The starting design is a helical minibinder of 86 residues, and its target is a nitrous oxide reduction protein from Bacillales.

Target sequence: MKQLHVAFIAACAIFLGACSNDTYEPREIQAETDICAICNMSITHVDYAAQSVLKNGDTIVFDDMGCLMAYREEHGDENIGASYIRDFESNAWLNIQDASYVYDSEHWTPMNYGVLAFANEEAAQAFIDETSGELLAYTDLTTFNWGVHEH

Starting binder: DRRVEEAVEELFNYLVREGAEEFPEFTRRVAERYGFSSEQLKELIKGFRKALRENGLMEKYSSAFRKFEVIVRAFRREAMAREAAQ

Here is the predicted structure of the unmutated complex.
């Protein structure tokens, strides 16, 4: 029995090392406590929020996708491990590079950018067909005219 | 459409009076009771959005509106399927 417990502990230790390679996990954003890194105001609309997990493990948070993209434009991405946006439909965290996006000025967002995120292109296209908007990939967002950016 | 306008008013009054916690379930009950066409459900989304915006309440109820829109779009997909089968 003691030898079986030792073998189990050793196997768990090896497995824990493999789990630590799933880095840059998103965290829960706390309404009225977390501060948007771009506007320096408390996050009030957590269902639309975004976050970046830095390579040092720190998290920075944003009101929406537009604030996240503004931060990346201003500071670059060398220190960013992963970034996430809420899925409009499920509210799950989506990696920003894997998500599909819909733009329409009529889609409400906290900072009025009008960009919503979806788990995949099929979901985004279905939303467009049912409502309105333009399908965008993440790479389109890097050159997107966000319109509401103030200097 | 008068029936759509009545539903918008009903949803708006409920949300303001009762708050957001039970609003998704109330939305489902309204959509079921009215039995709207796909076009009327599209009008319902637009009308409710307009009601919140015009009353300065979209910021306060943004999460409730998101859930409402997801739910009503599901009803609209079902209505479109029925209409296509006819």
């Amino acid at each position: 029995m003691k030898q079986l417990h030792v073998a189990f502990i050793a196997a768990c230790a090896i497995f824990l090392g493999a789990c630590s390679n799933d880095t840059y996990e998103p965290r829960e954003i706390q309404a009225e406590t977390d501060i948007c890194a771009i506007c320096n105001m408390s996050i009030t609309h957590v269902d639309y929020a975004a976050q970046s997990v830095l390579k040092n493990g720190d998290t920075i948070v944003f009101d929406d996708m537009g604030c996240l993209m503004a931060y990346r434009e201003e500071h670059g991405d060398e220190n960013i491990g992963a970034s996430y946006i809420r899925d409009f439909e499920s509210n799950a965290w989506l990696n920003i590079q894997d998500a599909s996006y819909v733009y329409d000025s009529e889609h409400w967002t906290p900072m009025n950018y009008g960009v919503l995120a979806f788990a995949n292109e099929e979901a985004a296209q279905a939303f467009i067909d049912e409502t309105s908007g333009e399908l965008l990939a993440y790479t389109d967002l890097t050159t997107f005219n966000w319109g509401v950016h103030e200097h | 459409d008068r029936r759509v306008e009545e539903a918008v008013e009903e949803l708006f009054n409920y949300l303001v009076r009762e708050g957001a916690e039970e609003f998704p379930e109330f939305t489902r009950r309204v959509a079921e009771r009215y039995g709207f066409s796909s076009e009327q459900l599209k009008e319902l989304i637009k009308g409710f959005r307009k009601a919140l915006r015009e009353n300065g309440l979209m910021e306060k109820y943004s999460s409730a509106f998101r859930k409402f829109e997801v739910i009503v779009r599901a009803f609209r997909r079902e209505a479109m399927a029925r209409e296509a089968a006819q």

The structures and binding changes described here are computed, not measured.

The binder sits mainly on its fourth helix. Early in that helix, Met58, Glu59, Ser62 and Ser63 meet the target's loop residues His45, Asp47, Tyr48 and Trp108. Midway, binder Arg66 and Glu69 lie against target Phe88. Further along, binder Arg73, Arg76 and Arg77 face the target's acidic Glu89 and Glu130. From the third helix, Arg53 forms a salt bridge with target Glu106. All edits below are to the binder.

Trial 1 combines Met58Tyr, Ser62Thr and Arg77Glu. The predicted outcome, relative to the starting design, is a large loss. Met58 and Ser62 both touched target Trp108, and Arg77 paired with Glu130. The variant cannot be placed reliably. Putting an acid beside Glu130 plausibly causes repulsion, but the three edits cannot be separated.

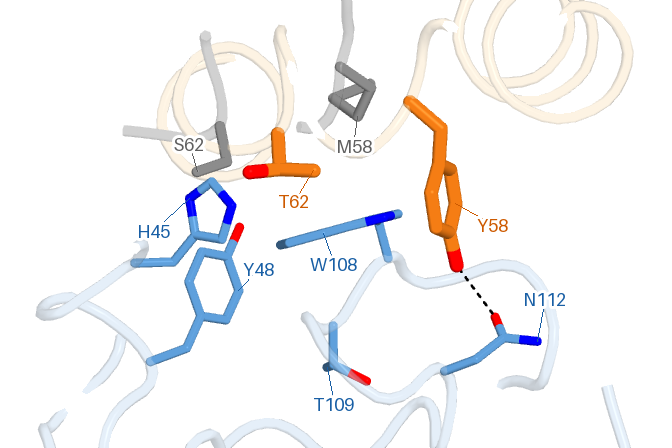
Ser62Thr and Met58Tyr near target His45, Tyr48 and Trp108, with old side chains gray, new ones orange and target residues blue. Here and below, any dashes link polar atoms that lie close in one sampled model; the text goes by what most predictions agree on, which may be fewer bonds.

With trial 2, Met58Glu and Ser62Asn, we would expect weaker binding than the starting design's. No dependable pose emerges. A charge replaces the greasy methionine beside target Trp108, and a longer amide replaces the serine that hydrogen-bonded to His45. Either could disturb this patch.

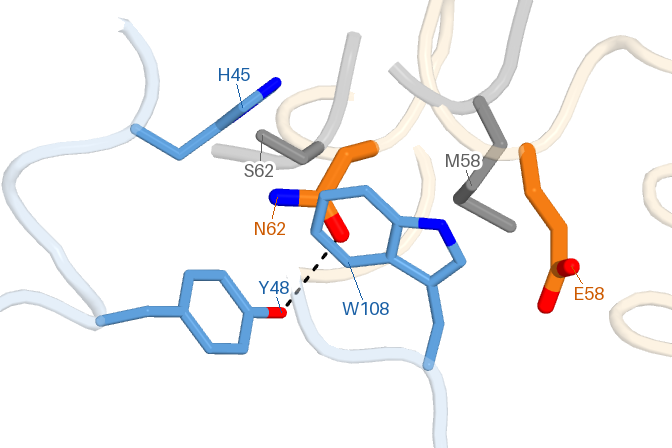
Ser62Asn and Met58Glu beside target His45, Tyr48 and Trp108.

Trial 3, Ser62Tyr with Arg66Val, comes out far worse in the prediction. Arg66 formed a salt bridge with target Asp47 and a hydrogen bond to the Phe88 backbone, and valine's side chain can do neither. Tyrosine may also be too bulky for the serine's place. The new pose is uncertain.

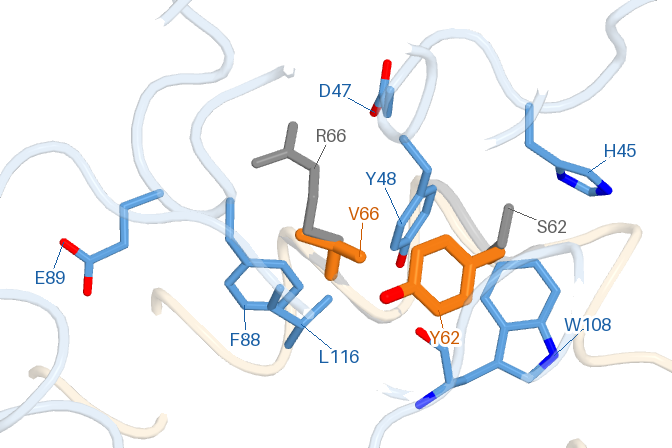
Arg66Val and Ser62Tyr laid onto the earlier pose, near target His45, Asp47, Phe88 and Trp108.

In trial 4, Glu69Asp and Arg76Met greatly improve predicted binding. The shorter acid still touches target Phe88. Methionine rests against Glu130, whose backbone the arginine had hydrogen-bonded, and binder Arg66 gains a hydrogen bond to the Glu89 backbone. These modest shifts do not readily explain so large a gain. Both edits are carried forward in the best design so far.

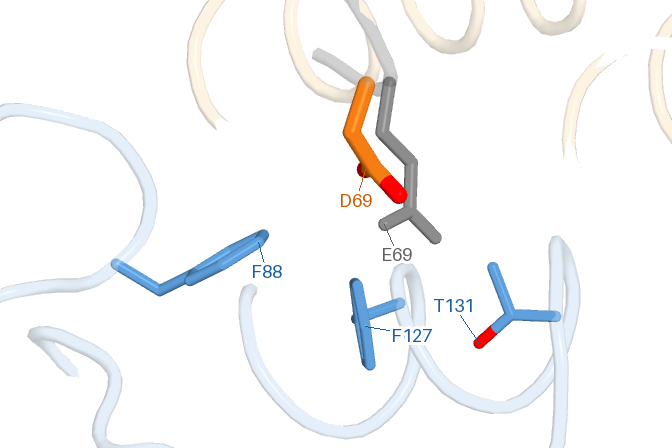
Glu69Asp with target Phe88, Phe127 and Thr131.

The computed outcome for trial 5, Glu59Arg and Ser62Met, is a large loss against the best design so far. Glu59, by now lying against target Trp108, has its charge reversed, while methionine cannot reproduce the serine hydroxyl's bond to His45. The model finds no convincing placement.

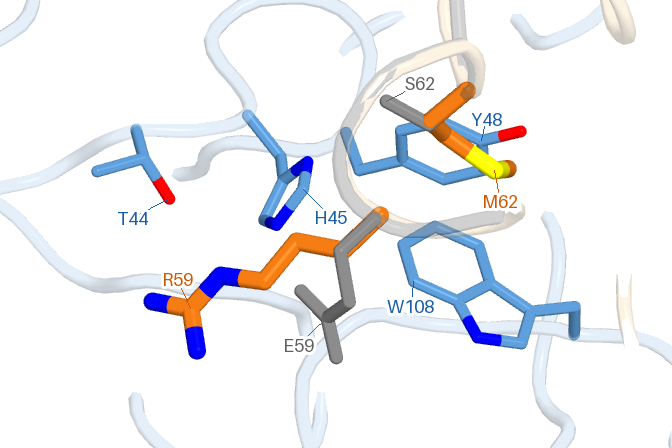
Ser62Met and Glu59Arg laid onto the earlier pose, near target His45, Tyr48 and Trp108.

For trial 6, Asp69Tyr, we would expect stronger binding. Aspartate touched only target Phe88, whereas tyrosine reaches Phe88, Phe127 and Glu130, and hydrogen-bonds to the last. An aromatic ring with a polar tip seems well suited to two phenylalanines beside an acid. Binder Lys42, Ile45 and Lys46, on the third helix, also come against Glu130, though Ser62 loses its bond to His45 and Arg66 its bond to the Phe88 backbone. Tyr69 is kept.

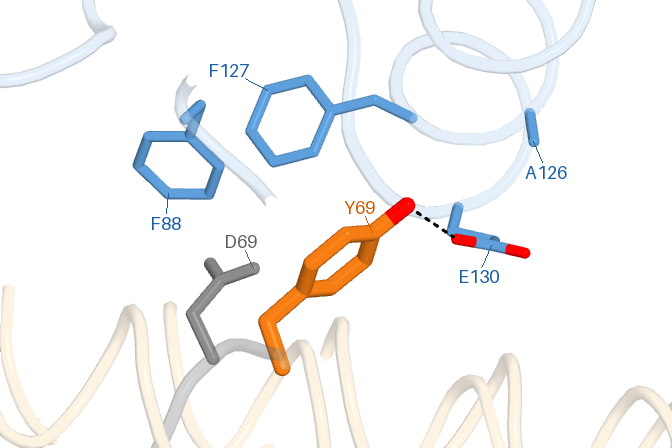
Asp69Tyr among target Phe88, Ala126, Phe127 and Glu130.

Trial 7 brings together Glu59Thr, Arg66Phe and Met76Tyr, and is modelled as far worse than the best design so far. Contacts with target Trp108, Asp47 and Glu130 are all at stake, and the pose is unresolved. Phenylalanine cannot keep Arg66's salt bridge to Asp47, a plausible cost, though not an isolated one.

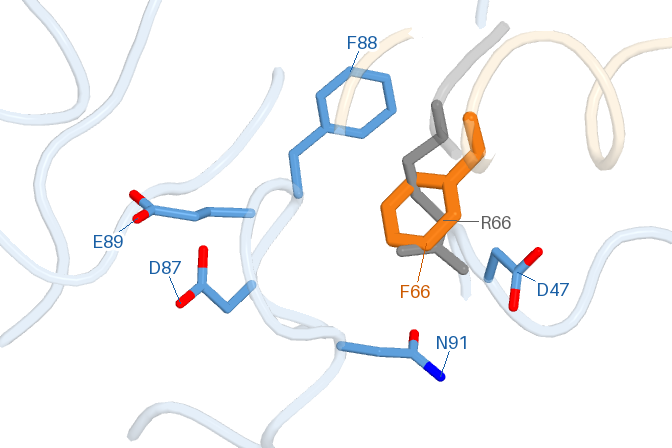
Arg66Phe near target Asp47, Phe88, Glu89 and Asn91.

In trial 8, Lys42Arg, Arg53His and Glu59Leu severely impair predicted binding. Lys42 lay against target Glu130, Arg53 only grazed Glu106, and Glu59 met Trp108. Without a trustworthy pose, the contacts cannot tell us which edit is responsible.

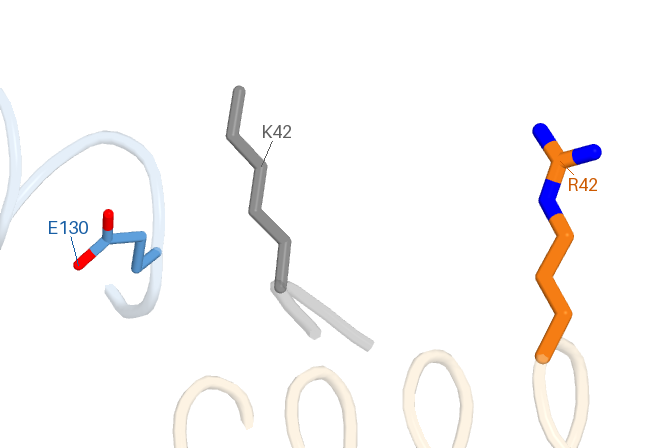
Lys42Arg laid onto the earlier pose, beside target Glu130.

The predicted outcome for trial 9, Lys46Arg, is a wash. Arginine keeps lysine's contact with target Glu130 and adds hydrogen bonds to the backbone of Asp129 and Glu130, while binder Ser62 regains its bond to His45. Extra hydrogen bonds need not pay, perhaps because they replace bonds to water. The edit is not kept.

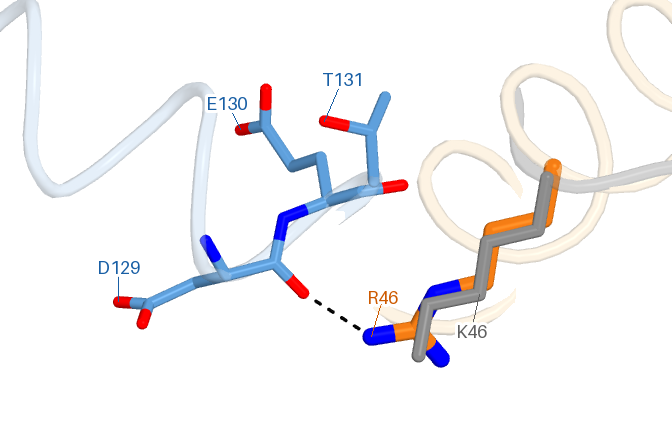
Lys46Arg with target Asp129, Glu130 and Thr131.

For trial 10, Ser37Asn with Lys46Arg, we would expect binding on par with the best design so far. Position 37 lies in a binder loop and makes no lasting target contact with either side chain. Arg46 again bonds to the backbone of target Asp129 and Glu130. Neither edit is carried forward.

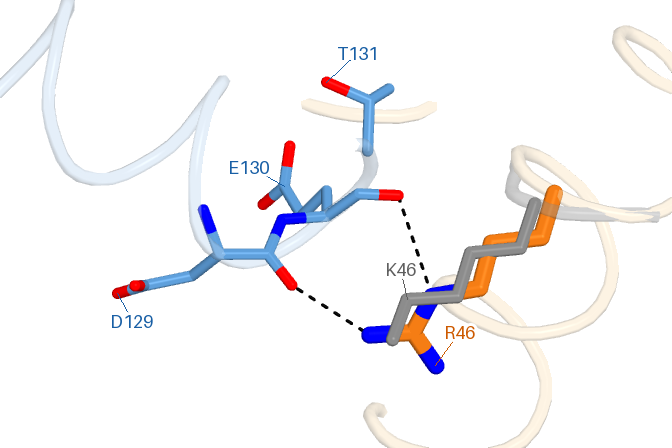
Lys46Arg beside target Asp129, Glu130 and Thr131.

Trial 11, Tyr69Arg, is computed to be far worse. Arginine forms a salt bridge with target Glu130 and still touches Phe127, but gives up Phe88, which glutamate, aspartate and tyrosine all reached. Binder Met76 also loses Glu130, although Arg73 gains a salt bridge with Glu89. The new charge pairs apparently cannot replace the ring's fit between the phenylalanines.

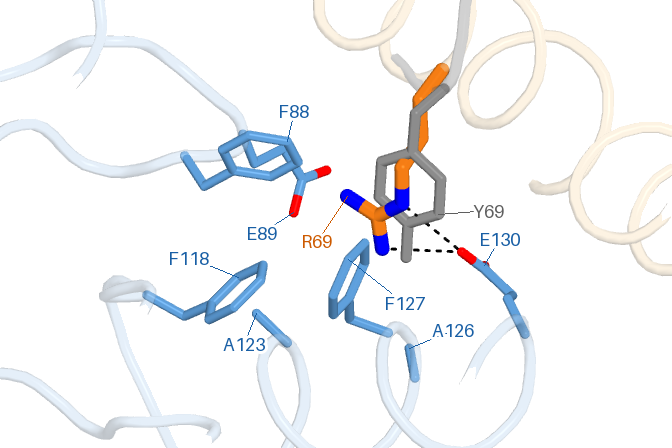
Tyr69Arg near target Phe88, Phe127 and Glu130.

In trial 12, Glu59Asn impairs predicted binding. Glutamate lay against target Trp108. Asparagine instead touches Val46 and hydrogen-bonds to the backbone of Thr44 and Val46, and the binder adopts a different pose. This single edit suggests that Glu59 helps set how the helix sits.

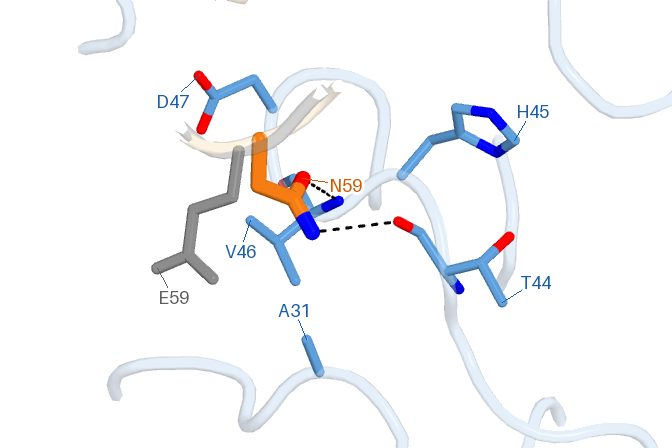
Glu59Asn near target Thr44, His45 and Val46, with the old binder laid onto the new pose.

The modelled outcome for trial 13, Lys46Tyr, Glu59Ile and Tyr69Phe, is a large loss. The edits remove a positive charge beside target Glu130, the acid beside Trp108, and the hydroxyl that bonded to Glu130. No reliable pose remains, and the hydroxyl's own worth cannot be read from this combination.

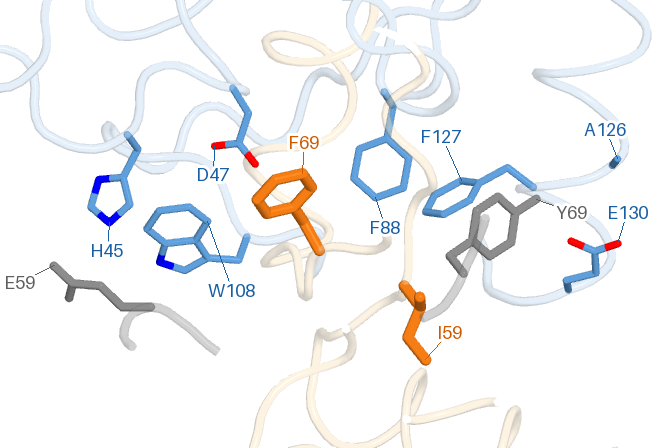
Tyr69Phe and Glu59Ile laid onto the earlier pose, near target Phe88, Trp108, Phe127 and Glu130.

With trial 14, Met58Gln, we would expect binding to stay about the same. Glutamine, neutral and similar in length, lies against target Trp108 as methionine did, so a strictly greasy side chain seems unnecessary. Binder Tyr69 gains a bond to the Phe127 backbone, while Arg49 loses one to the Glu106 backbone and Arg77 loses a salt bridge with Glu89. Met58 stays.

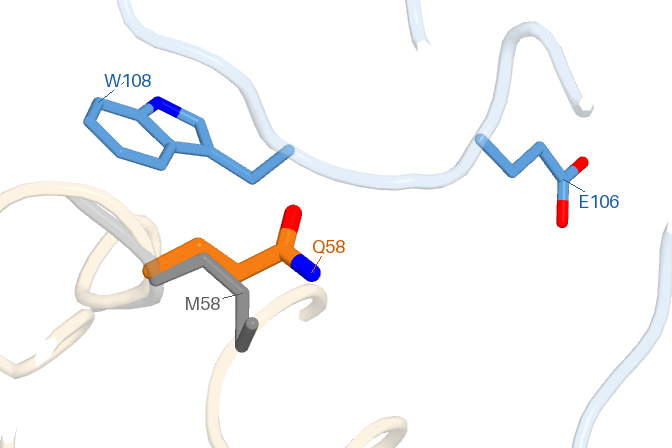
Met58Gln beside target Glu106 and Trp108.

Trial 15 combines Lys46Arg, Arg53Lys and Met76Arg, and is predicted to be better than the best design so far. Arg46 bonds to the backbone of target Asp129, Glu130 and Thr131. Lys53 forms a salt bridge with Glu106, which arginine had only brushed, and the restored Arg76 adds a salt bridge to Glu130. Binder Arg49 loses its bond to the Glu106 backbone. Since Lys46Arg alone made no clear difference, the gain probably involves the new charge pairs or the combination. All three edits are kept.

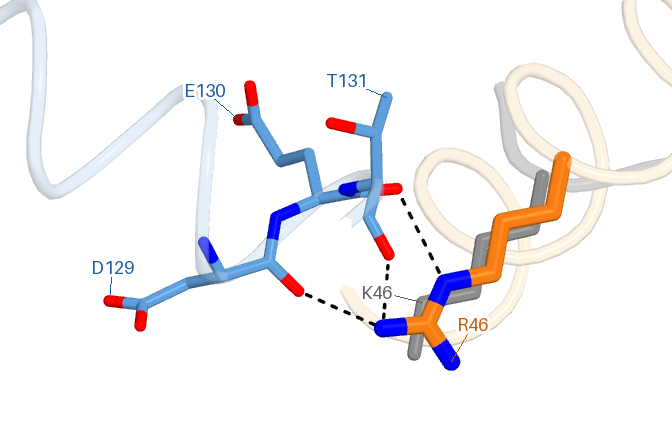
Lys46Arg against target Asp129, Glu130 and Thr131.

In trial 16, Arg46Lys and Tyr69Asp sharply impair predicted binding. They remove the arginine that bonded to the target backbone around Glu130 and the ring that spanned Phe88 and Phe127, and the pose becomes uncertain. Losing the ring is a likely contributor, given trial 6. Yet Lys46 and Asp69 were both present in trial 4's successful variant, so context appears to matter.

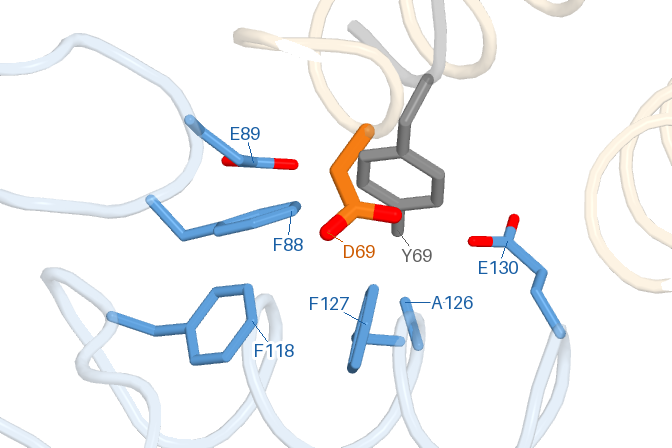
Tyr69Asp laid onto the earlier pose, near target Phe88, Phe127 and Glu130.

The best design overall comes from trial 15. It differs from the start by Lys46Arg, Arg53Lys and Glu69Tyr, has a confidently modelled interface, and is predicted to bind far better.

Final binder: DRRVEEAVEELFNYLVREGAEEFPEFTRRVAERYGFSSEQLKELIRGFRKALKENGLMEKYSSAFRKFYVIVRAFRREAMAREAAQ

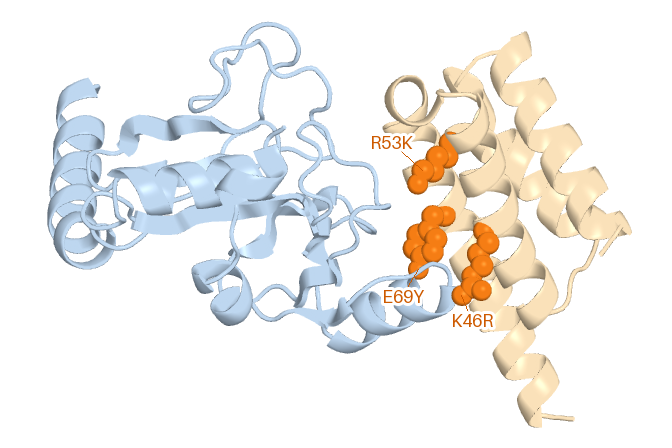
The whole final complex, with the target pale blue, the binder pale orange and side chains that differ from the start shown as orange spheres.

For this target, the predictions favor tyrosine at binder position 69, spanning target Phe88 and Phe127 and hydrogen-bonding to Glu130. Around it they favor positive side chains facing the target's acids: Arg66 at Asp47, Arg73 and Arg77 at Glu89, Lys53 at Glu106, and Arg46 and Arg76 at Glu130. That support comes mostly from contacts and combined edits, and methionine also serves at 76. Near target His45, Tyr48 and Trp108, they favor keeping binder Glu59 and the small, polar Ser62, with methionine or glutamine at 58.

The predictions argue against a charged residue at 69 in place of the ring, and against asparagine at 59. Every variant that enlarged Ser62 or replaced Arg66 also fared worse, though always alongside other edits, so both are best left alone.